# Nanobody design against a Brachyspira RelE/ParE family toxin

The target is a type II toxin-antitoxin system RelE/ParE family toxin from Brachyspira.

Target sequence, possibly one domain of the protein: MNIEFYKNSNGKEPVKDFIDSLSSDNKKLFSAKILTVSKLLQKDIISRELFKKISEDIWEIRFKNIRVFVFIKNYNMYLLHAIIKKRDDIPKRDLNLAIKRAKEIKDYIK

Starting nanobody, numbered sequentially along the chain: QVQLVESGGGLVQAGGSLRLSCAASGSIFNILGMGWYRQAPGKQRELVAAILFLDVLDYADSVKGRFTLSRDNAKNTVYLQMNSLKPEDTAVYYCNVYSNGDYWGQGTQVTVSS

Here is the predicted structure of the unmutated complex.
């Protein structure tokens, strides 16, 4: 499973910038979580405890108060958007942003 | 195809040191993790030390302060400096590289005598 960062038209990678802002402990836990998820997906193991489906090909990875939206296609995991959030509610703005970024990638890779 | 070549294992007295080396060759893209796991007889394989996604270092609690992981990006090589070795460190040590696949070395024996 390959991991790719969404890149905007200016060449910036919002999820990478988000991760760079985390404490050392949170970066460690995030990195470990992403690797665990990647290995499970490579074995076709899907767990509702690790993933929440948002729409077709778009998933939410949960890690403490962090939510990471990903687009998964053809053995690639694209990190779309990440937020720090209270339990439960994802703002509609953040959900729509993840969907928009997934569409941009889908159009680019056909 | 990725190949991992491990070296540096052996027999050492308690309190001694060893340096493990793991060189990765072949078509490697997007390295997400590299490091060392170990397995003692009758036990499950456990993490020792790894460089994770975004160059984050992760050490098992049992080796913190004694083992140091480093790498040479130009050679795709990871090193494990093991100091203040204890008999409980005795195990087969496996190199792991996770990238476009999950690759494992053949293992190198580390034996620490009293």
């Amino acid at each position: 499973m390959n991991i790719e960062f969404y890149k905007n038209s200016n060449g910036k990678e919002p999820v990478k910038d988000f991760i760079d802002s985390l404490s050392s402990d949170n970066k460690k836990l995030f990195s470990a979580k992403i690797l665990t998820v990647s290995k499970l997906l490579q074995k076709d193991i899907i767990s509702r405890e690790l993933f929440k489906k948002i729409s077709e090909d778009i998933w939410e990875i949960r890690f403490k108060n962090i939510r990471v939206f990903v687009f998964i296609k053809n053995y690639n995991m694209y990190l779309l958007h990440a937020i720090i959030k209270k339990r439960d509610d994802i703002p509609k703005r953040d959900l729509n942003l993840a969907i928009k970024r997934a569409k941009e990638i889908k159009d680019y890779i056909k | 195809q990725v190949q991992l070549v491990e070296s540096g294992g052996g027999l050492v007295q308690a309190g001694g040191s060893l340096r493990l080396s793991c060189a990765a060759s072949g078509s490697i893209f997007n390295i997400l993790g590299m490091g060392w796991y170990r397995q003692a007889p009758g036990k499950q394989r456990e993490l020792v030390a790894a460089i994770l996604f975004l160059d984050v270092l992760d050490y098992a609690d049992s080796v913190k302060g004694r083992f140091t992981l480093s790498r040479d990006n130009a050679k795709n090589t990871v090193y494990l400096q093991m100091n203040s070795l204890k008999p409980e460190d005795t195990a087969v040590y496996y190199c792991n590289v996770y990238s476009n696949g999950d690759y494992w070395g053949q293992g190198t024996q580390v034996t620490v005598s009293s």

All structures and outcomes here are computational predictions of the binding interface, not measurements.

## Trial 1: Val56Tyr+Asn100Ser

Introducing Val56Tyr+Asn100Ser into the binder keeps its predicted affinity about the same. In CDR2, Val56 lies against target Lys27, Lys28 and Ser31, whereas tyrosine retains only the lysines. Binder Asp58 also stops packing against Lys28. In CDR3, Asn100 only grazes target Met1 and Gln42, while serine forms a backbone-to-backbone hydrogen bond with Met1. The gains and losses may cancel, and the starting design remains the incumbent.

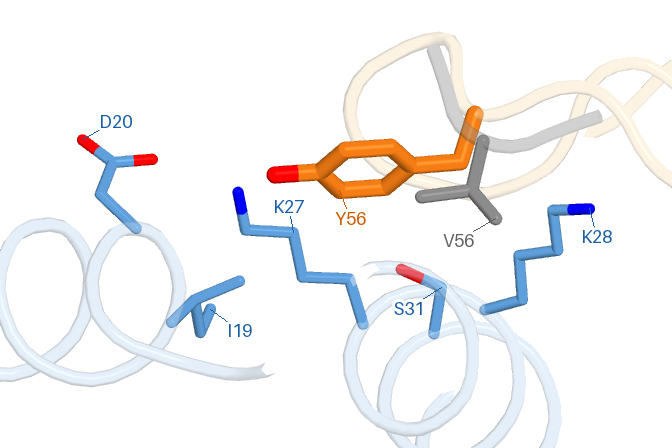
Val56Tyr near target Lys27, Lys28 and Ser31, with the old side chain gray, the new one orange and target residues blue. In every panel, a dashed line is a polar contact in that particular model; only those that persist from model to model count as bonds in the text.

## Trial 2: Asn100Phe+Asp102Tyr

The Asn100Phe+Asp102Tyr mutations compromise predicted affinity. In the incumbent, Asn100 skims target Met1 and Gln42, and Asp102 brushes target Lys39. The variant cannot be placed reliably, so its contacts are unknown. Aromatic bulk may suit this polar edge poorly, or the negative charge near Lys39 may be missed. Neither mutation is kept.

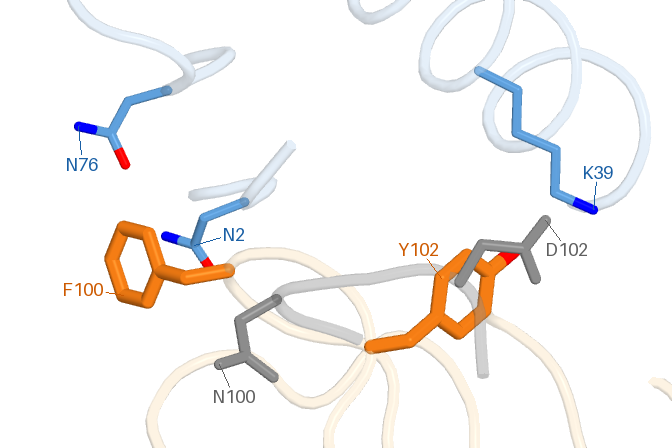
Asn100Phe+Asp102Tyr with target Asn2, Lys39 and Asn76.

## Trial 3: Leu54Met+Asn100Arg

Introducing Leu54Met+Asn100Arg increases the binder's computed affinity. Leu54 in CDR2 rests on target Phe5 and Ile19, and the longer, flexible methionine keeps both while reaching target Lys16. Arg100 makes a main-chain hydrogen bond with the backbone of target Met1, to which binder Tyr98 now also bonds. Tyr98 loses its packing against target Ser38, and binder Leu32 trades target Leu35 for Asn2.

A better hydrophobic fit or a firmer hold on the target's N-terminus could be responsible, but the mutations are not tested apart. The pair becomes the incumbent.

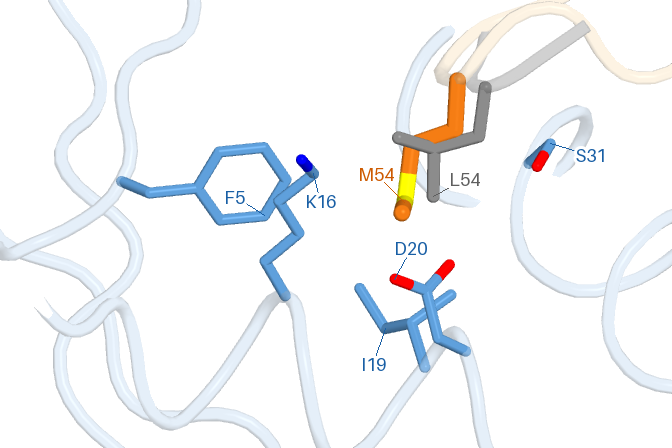
Leu54Met with target Phe5, Lys16 and Ile19.

## Trial 4: Phe53Thr

With Phe53Thr applied, binding is predicted to be greatly reduced. Phe53 in CDR2 nestles among target Ile3, Phe5, Ser31, Ile34, Leu35 and Leu79, with a backbone hydrogen bond to Ser31. The threonine variant has no dependable pose. A small polar side chain probably cannot fill this largely hydrophobic pocket, which points to Phe53 as an anchor. The incumbent stays.

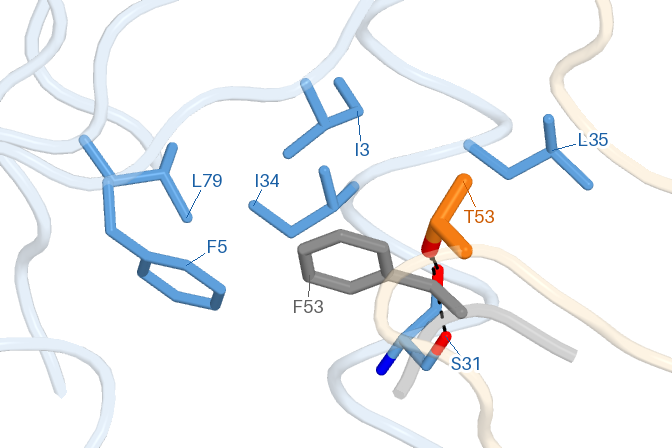
Phe53Thr with target Ile3, Phe5, Ser31, Ile34, Leu35 and Leu79.

## Trial 5: Phe53Tyr+Tyr98Phe

In the Phe53Tyr+Tyr98Phe variant, modelled recognition of the target is far poorer. Phe53 gains a hydroxyl that its nonpolar pocket may not accommodate. Tyr98, lying on target Leu35 and Lys39 and hydrogen-bonded to Ser38 and the Met1 backbone, loses its own hydroxyl. Either change could hurt, and no trustworthy pose is available to distinguish them. Both are dropped.

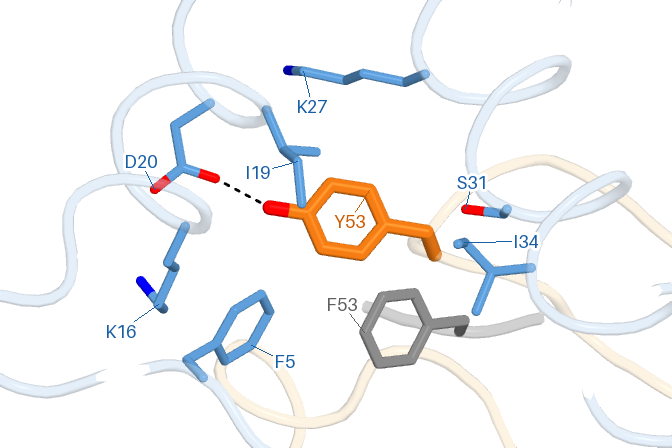
Phe53Tyr with target Phe5, Ile19, Ser31 and Ile34.

## Trial 6: Phe53Leu+Tyr98Lys

The binder bearing Phe53Leu+Tyr98Lys is expected to stick to the target far worse than the incumbent. Again the complex is too uncertain to read. Leucine is hydrophobic but may underfill the space occupied by Phe53, while Lys98 replaces a ring with a positive charge beside target Lys39. The cost of each is unresolved, and the incumbent stands.

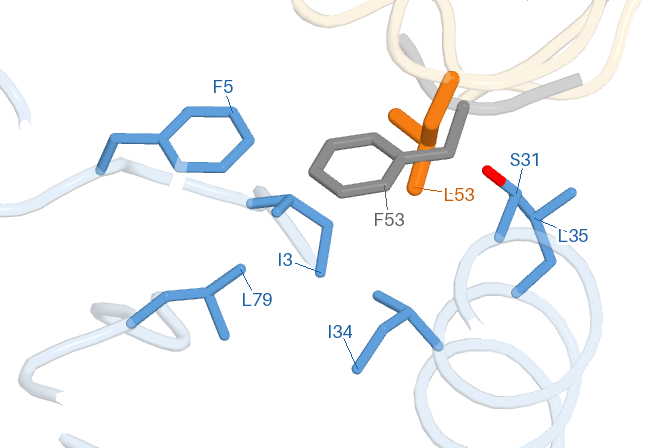
Phe53Leu with target Ile3, Phe5, Ile34, Leu35 and Leu79.

## Trial 7: Gly33Ser

Introducing Gly33Ser keeps predicted affinity roughly level. Gly33 in CDR1 has no lasting contact with the target, whereas serine reaches target Leu35. Binder Tyr98 shifts a hydrogen bond from the backbone of target Met1 to that of Ser38 and packs there. Meanwhile binder Leu32 leaves target Asn2, and binder Phe53 leaves Leu35. This looks like an even exchange, and Gly33 stays.

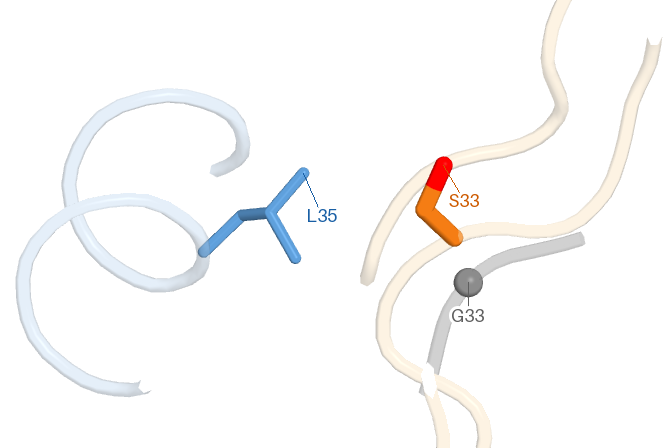
Gly33Ser with target Leu35.

## Trial 8: Tyr98His

The Tyr98His mutation boosts predicted affinity. Histidine preserves the packing against target Leu35 and Lys39 and the hydrogen bond to Ser38. It gives up the bond to target Met1 but adds close contact with Ser38 and Gln42. Nearby, binder Asn96 now hydrogen-bonds to Lys39, and binder Ser99 pairs its backbone with that of Met1. Binder Leu32, Phe53 and Asp102 lose packing against target Asn2, Leu35 and Lys39, respectively.

The smaller polar ring plausibly lets CDR3 settle more closely along the target helix. His98 joins Met54 and Arg100 in the incumbent.

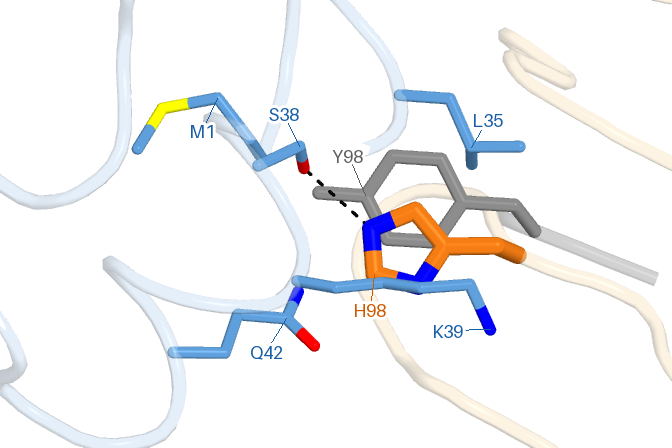
Tyr98His with target Met1, Leu35, Ser38, Lys39 and Gln42.

## Trial 9: Leu52Met+Arg100Val

Introducing Leu52Met+Arg100Val sharply decreases computed affinity. Leu52 in CDR2 sits on target Ser31 and Ala32, and methionine extends this to Leu35. Val100 retains the backbone hydrogen bond to target Gln42 that Arg100 makes in the incumbent. The only contact lost is between binder Leu32 and target Ile34, so the contacts do not explain a drop this large. The pair is discarded.

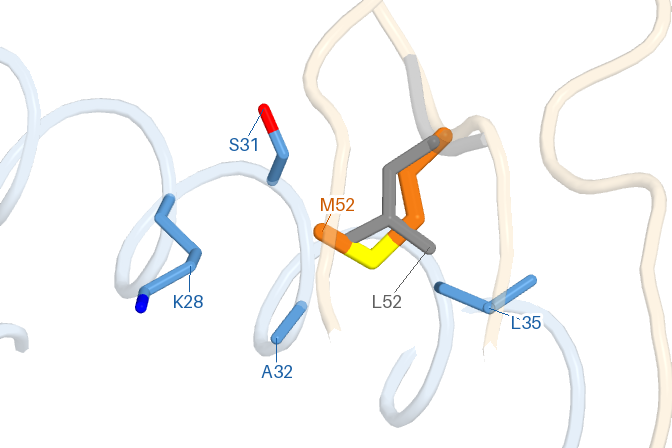
Leu52Met with target Lys28, Ser31, Ala32 and Leu35.

## Trial 10: Gly33Ser

With Gly33Ser applied to the His98 incumbent, predicted binding is reduced. Serine turns a glancing contact with target Leu35 into packing, and binder Leu32 also reaches Leu35. These gains leave the decline unexplained. The same mutation is neutral alongside Tyr98 in trial 7, so its effect appears to depend on binder position 98. The incumbent keeps glycine.

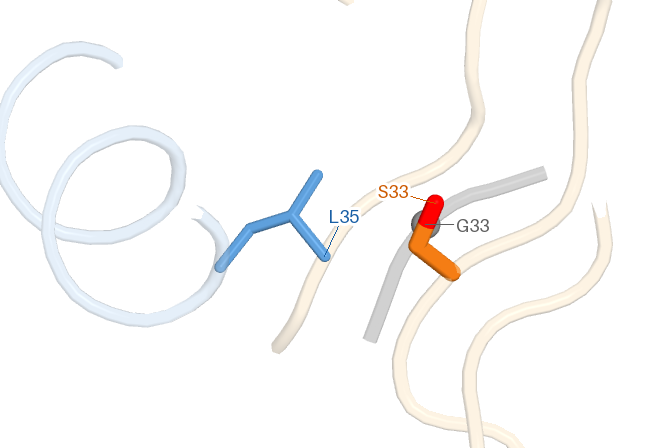
Gly33Ser beside target Leu35.

## Trial 11: Asp58Glu+Asn96Glu

In the Asp58Glu+Asn96Glu variant, predicted recognition is much poorer. Asp58 in CDR2 forms a salt bridge with target Lys28, but the longer glutamate merely lies against it. Glu96 turns the hydrogen bond to target Lys39 into a salt bridge. Binder Leu52 and Met54 gain packing, while binder Asn30, Leu32 and His98 lose their respective contacts with target Asn2, Ile34 and Leu35.

Charge placement may matter more than simply offering acids to the target's lysines, although neither mutation can be blamed alone. The incumbent is unchanged.

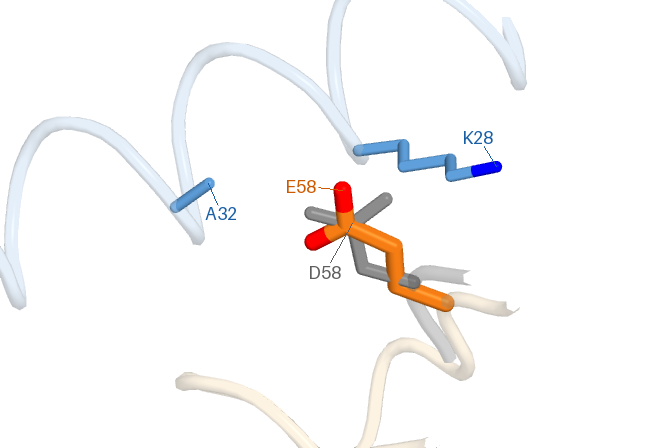
Asp58Glu with target Lys28 and Ala32.

## Trial 12: Leu57Glu+Asn96His

The binder bearing Leu57Glu+Asn96His is predicted to hold the target far more weakly than the incumbent. Beforehand, Leu57 scarcely meets target Lys28, and Asn96 hydrogen-bonds to target Lys39. No convincing pose emerges for the variant. The bulkier histidine may disrupt that bond, or glutamate may unsettle CDR2. Neither is carried forward.

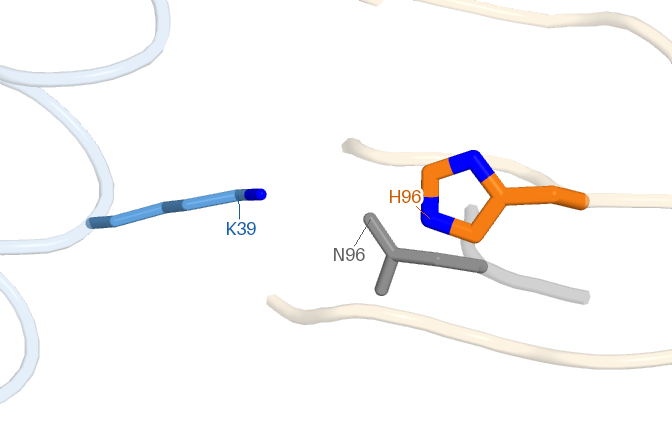
Asn96His with target Lys39.

## Trial 13: Gly101Lys

Introducing Gly101Lys leaves modelled affinity about where it is. Glycine and lysine alike only brush target Gln42, suggesting that this CDR3 position lies at the rim, where a long charged side chain can remain in solvent. The incumbent retains Gly101.

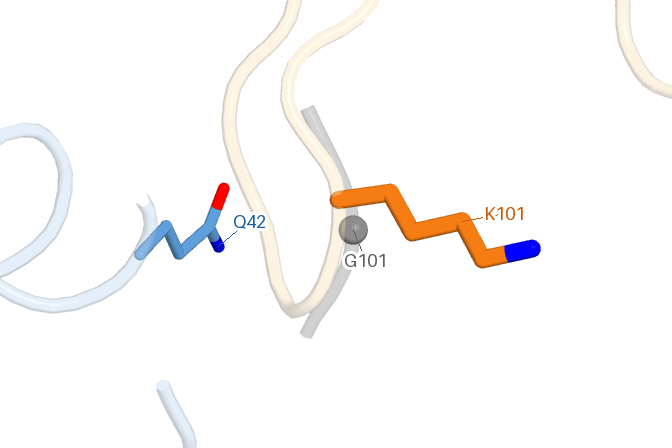
Gly101Lys with target Gln42.

## Trial 14: Leu52Tyr+Arg100Trp

The Leu52Tyr+Arg100Trp mutations severely compromise predicted affinity. In the incumbent, Leu52 fits against the small target residues Ser31 and Ala32, and Arg100 makes a backbone hydrogen bond to target Gln42. The variant's binding mode is unresolved. Large rings may crowd either site, but as in trial 9 the two positions change together. The incumbent stays.

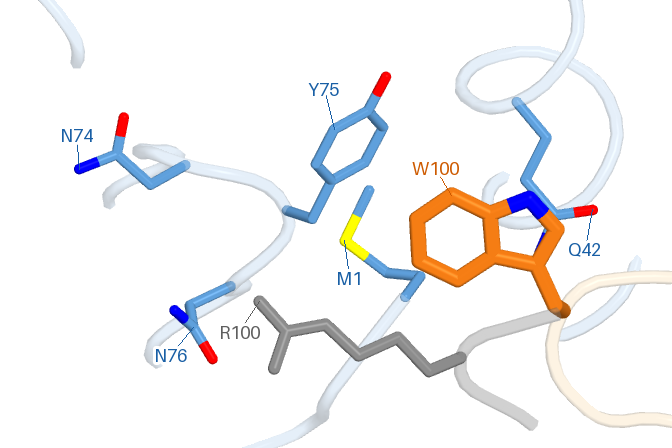
Arg100Trp with target Met1, Gln42, Asn74, Tyr75 and Asn76.

## Trial 15: Gly33Met+His98Tyr

Introducing Gly33Met+His98Tyr leaves computed affinity essentially unchanged. Tyr98 still lies along target Leu35, Ser38 and Lys39, but lacks histidine's Gln42 contact and Ser38 hydrogen bond. Binder Asn96 and Ser99 lose their bonds to the target, and binder Leu32 leaves target Ile34. In return, Met33 presses on Leu35, which glycine hardly reaches, and binder Met54 meets target Phe30.

Since trial 8 favors histidine over tyrosine, Met33 may be compensating for the reversal. The incumbent keeps Gly33 and His98.

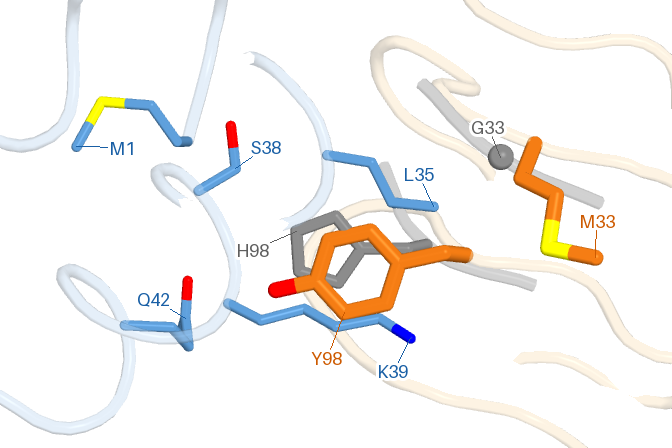
Gly33Met+His98Tyr with target Met1, Leu35, Ser38, Lys39 and Gln42.

## Trial 16: Ser99Ala+Arg100Asn

With Ser99Ala+Arg100Asn applied, predicted binding is enhanced. Ala99 preserves the backbone pairing with target Met1, which needs no serine hydroxyl. Asn100 loses arginine's backbone hydrogen bond to target Gln42 and only grazes that residue. These contacts do not account for the gain, though shedding a positive charge might help against a lysine-rich target. Both mutations enter the incumbent.

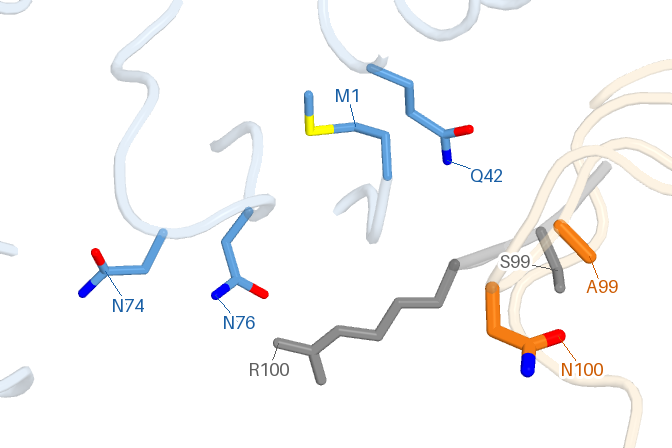
Ser99Ala+Arg100Asn with target Met1, Gln42, Asn74 and Asn76.

## Final design: Leu54Met+Tyr98His+Ser99Ala

The best design overall comes from trial 16, with position 100 back at its starting asparagine. It is predicted to bind far better than the starting nanobody, with moderate confidence in the modelled interface.

Final sequence: QVQLVESGGGLVQAGGSLRLSCAASGSIFNILGMGWYRQAPGKQRELVAAILFMDVLDYADSVKGRFTLSRDNAKNTVYLQMNSLKPEDTAVYYCNVHANGDYWGQGTQVTVSS

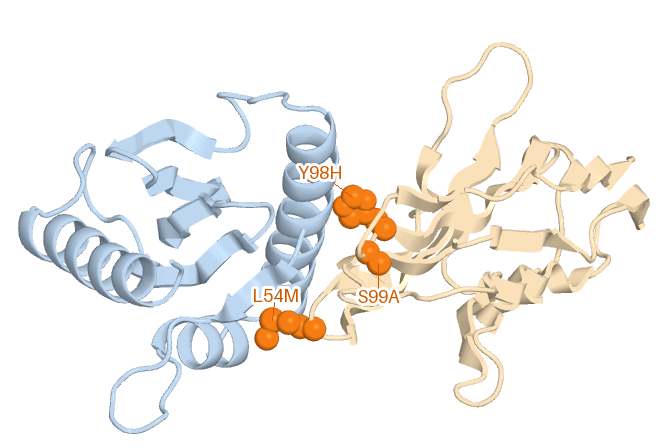
The final complex, with the target pale blue, the binder pale orange and the Leu54Met+Tyr98His+Ser99Ala side chains as orange spheres.

## What this target wants from a binder

The predictions favor a hydrophobic center built around binder Phe53, which in the final design contacts target Ile3, Phe5, Phe30 and Ile34. Beside it, flexible binder Met54 covers target Phe5, Ile19 and Phe30, and binder Leu32 and Leu52 supply aliphatic packing.

Around this center, they favor compact, well-placed polar groups. Binder His98 lies along the target helix and hydrogen-bonds to Ser38. Binder Asp58 and Asp102 form salt bridges with target Lys28 and Lys39, respectively, and binder Asn96 also bonds to Lys39. Binder position 99 holds target Met1 through the backbone, so alanine suffices.

The clearest thing to avoid is a small polar replacement for Phe53. Paired mutations also caution, less specifically, against other changes at binder position 53, replacing Leu52 or Asn96, lengthening Asp58, and placing aromatics at position 100. Added contacts alone do not ensure better predicted binding, and a mutation tolerated in one design needs checking again once its neighbors change.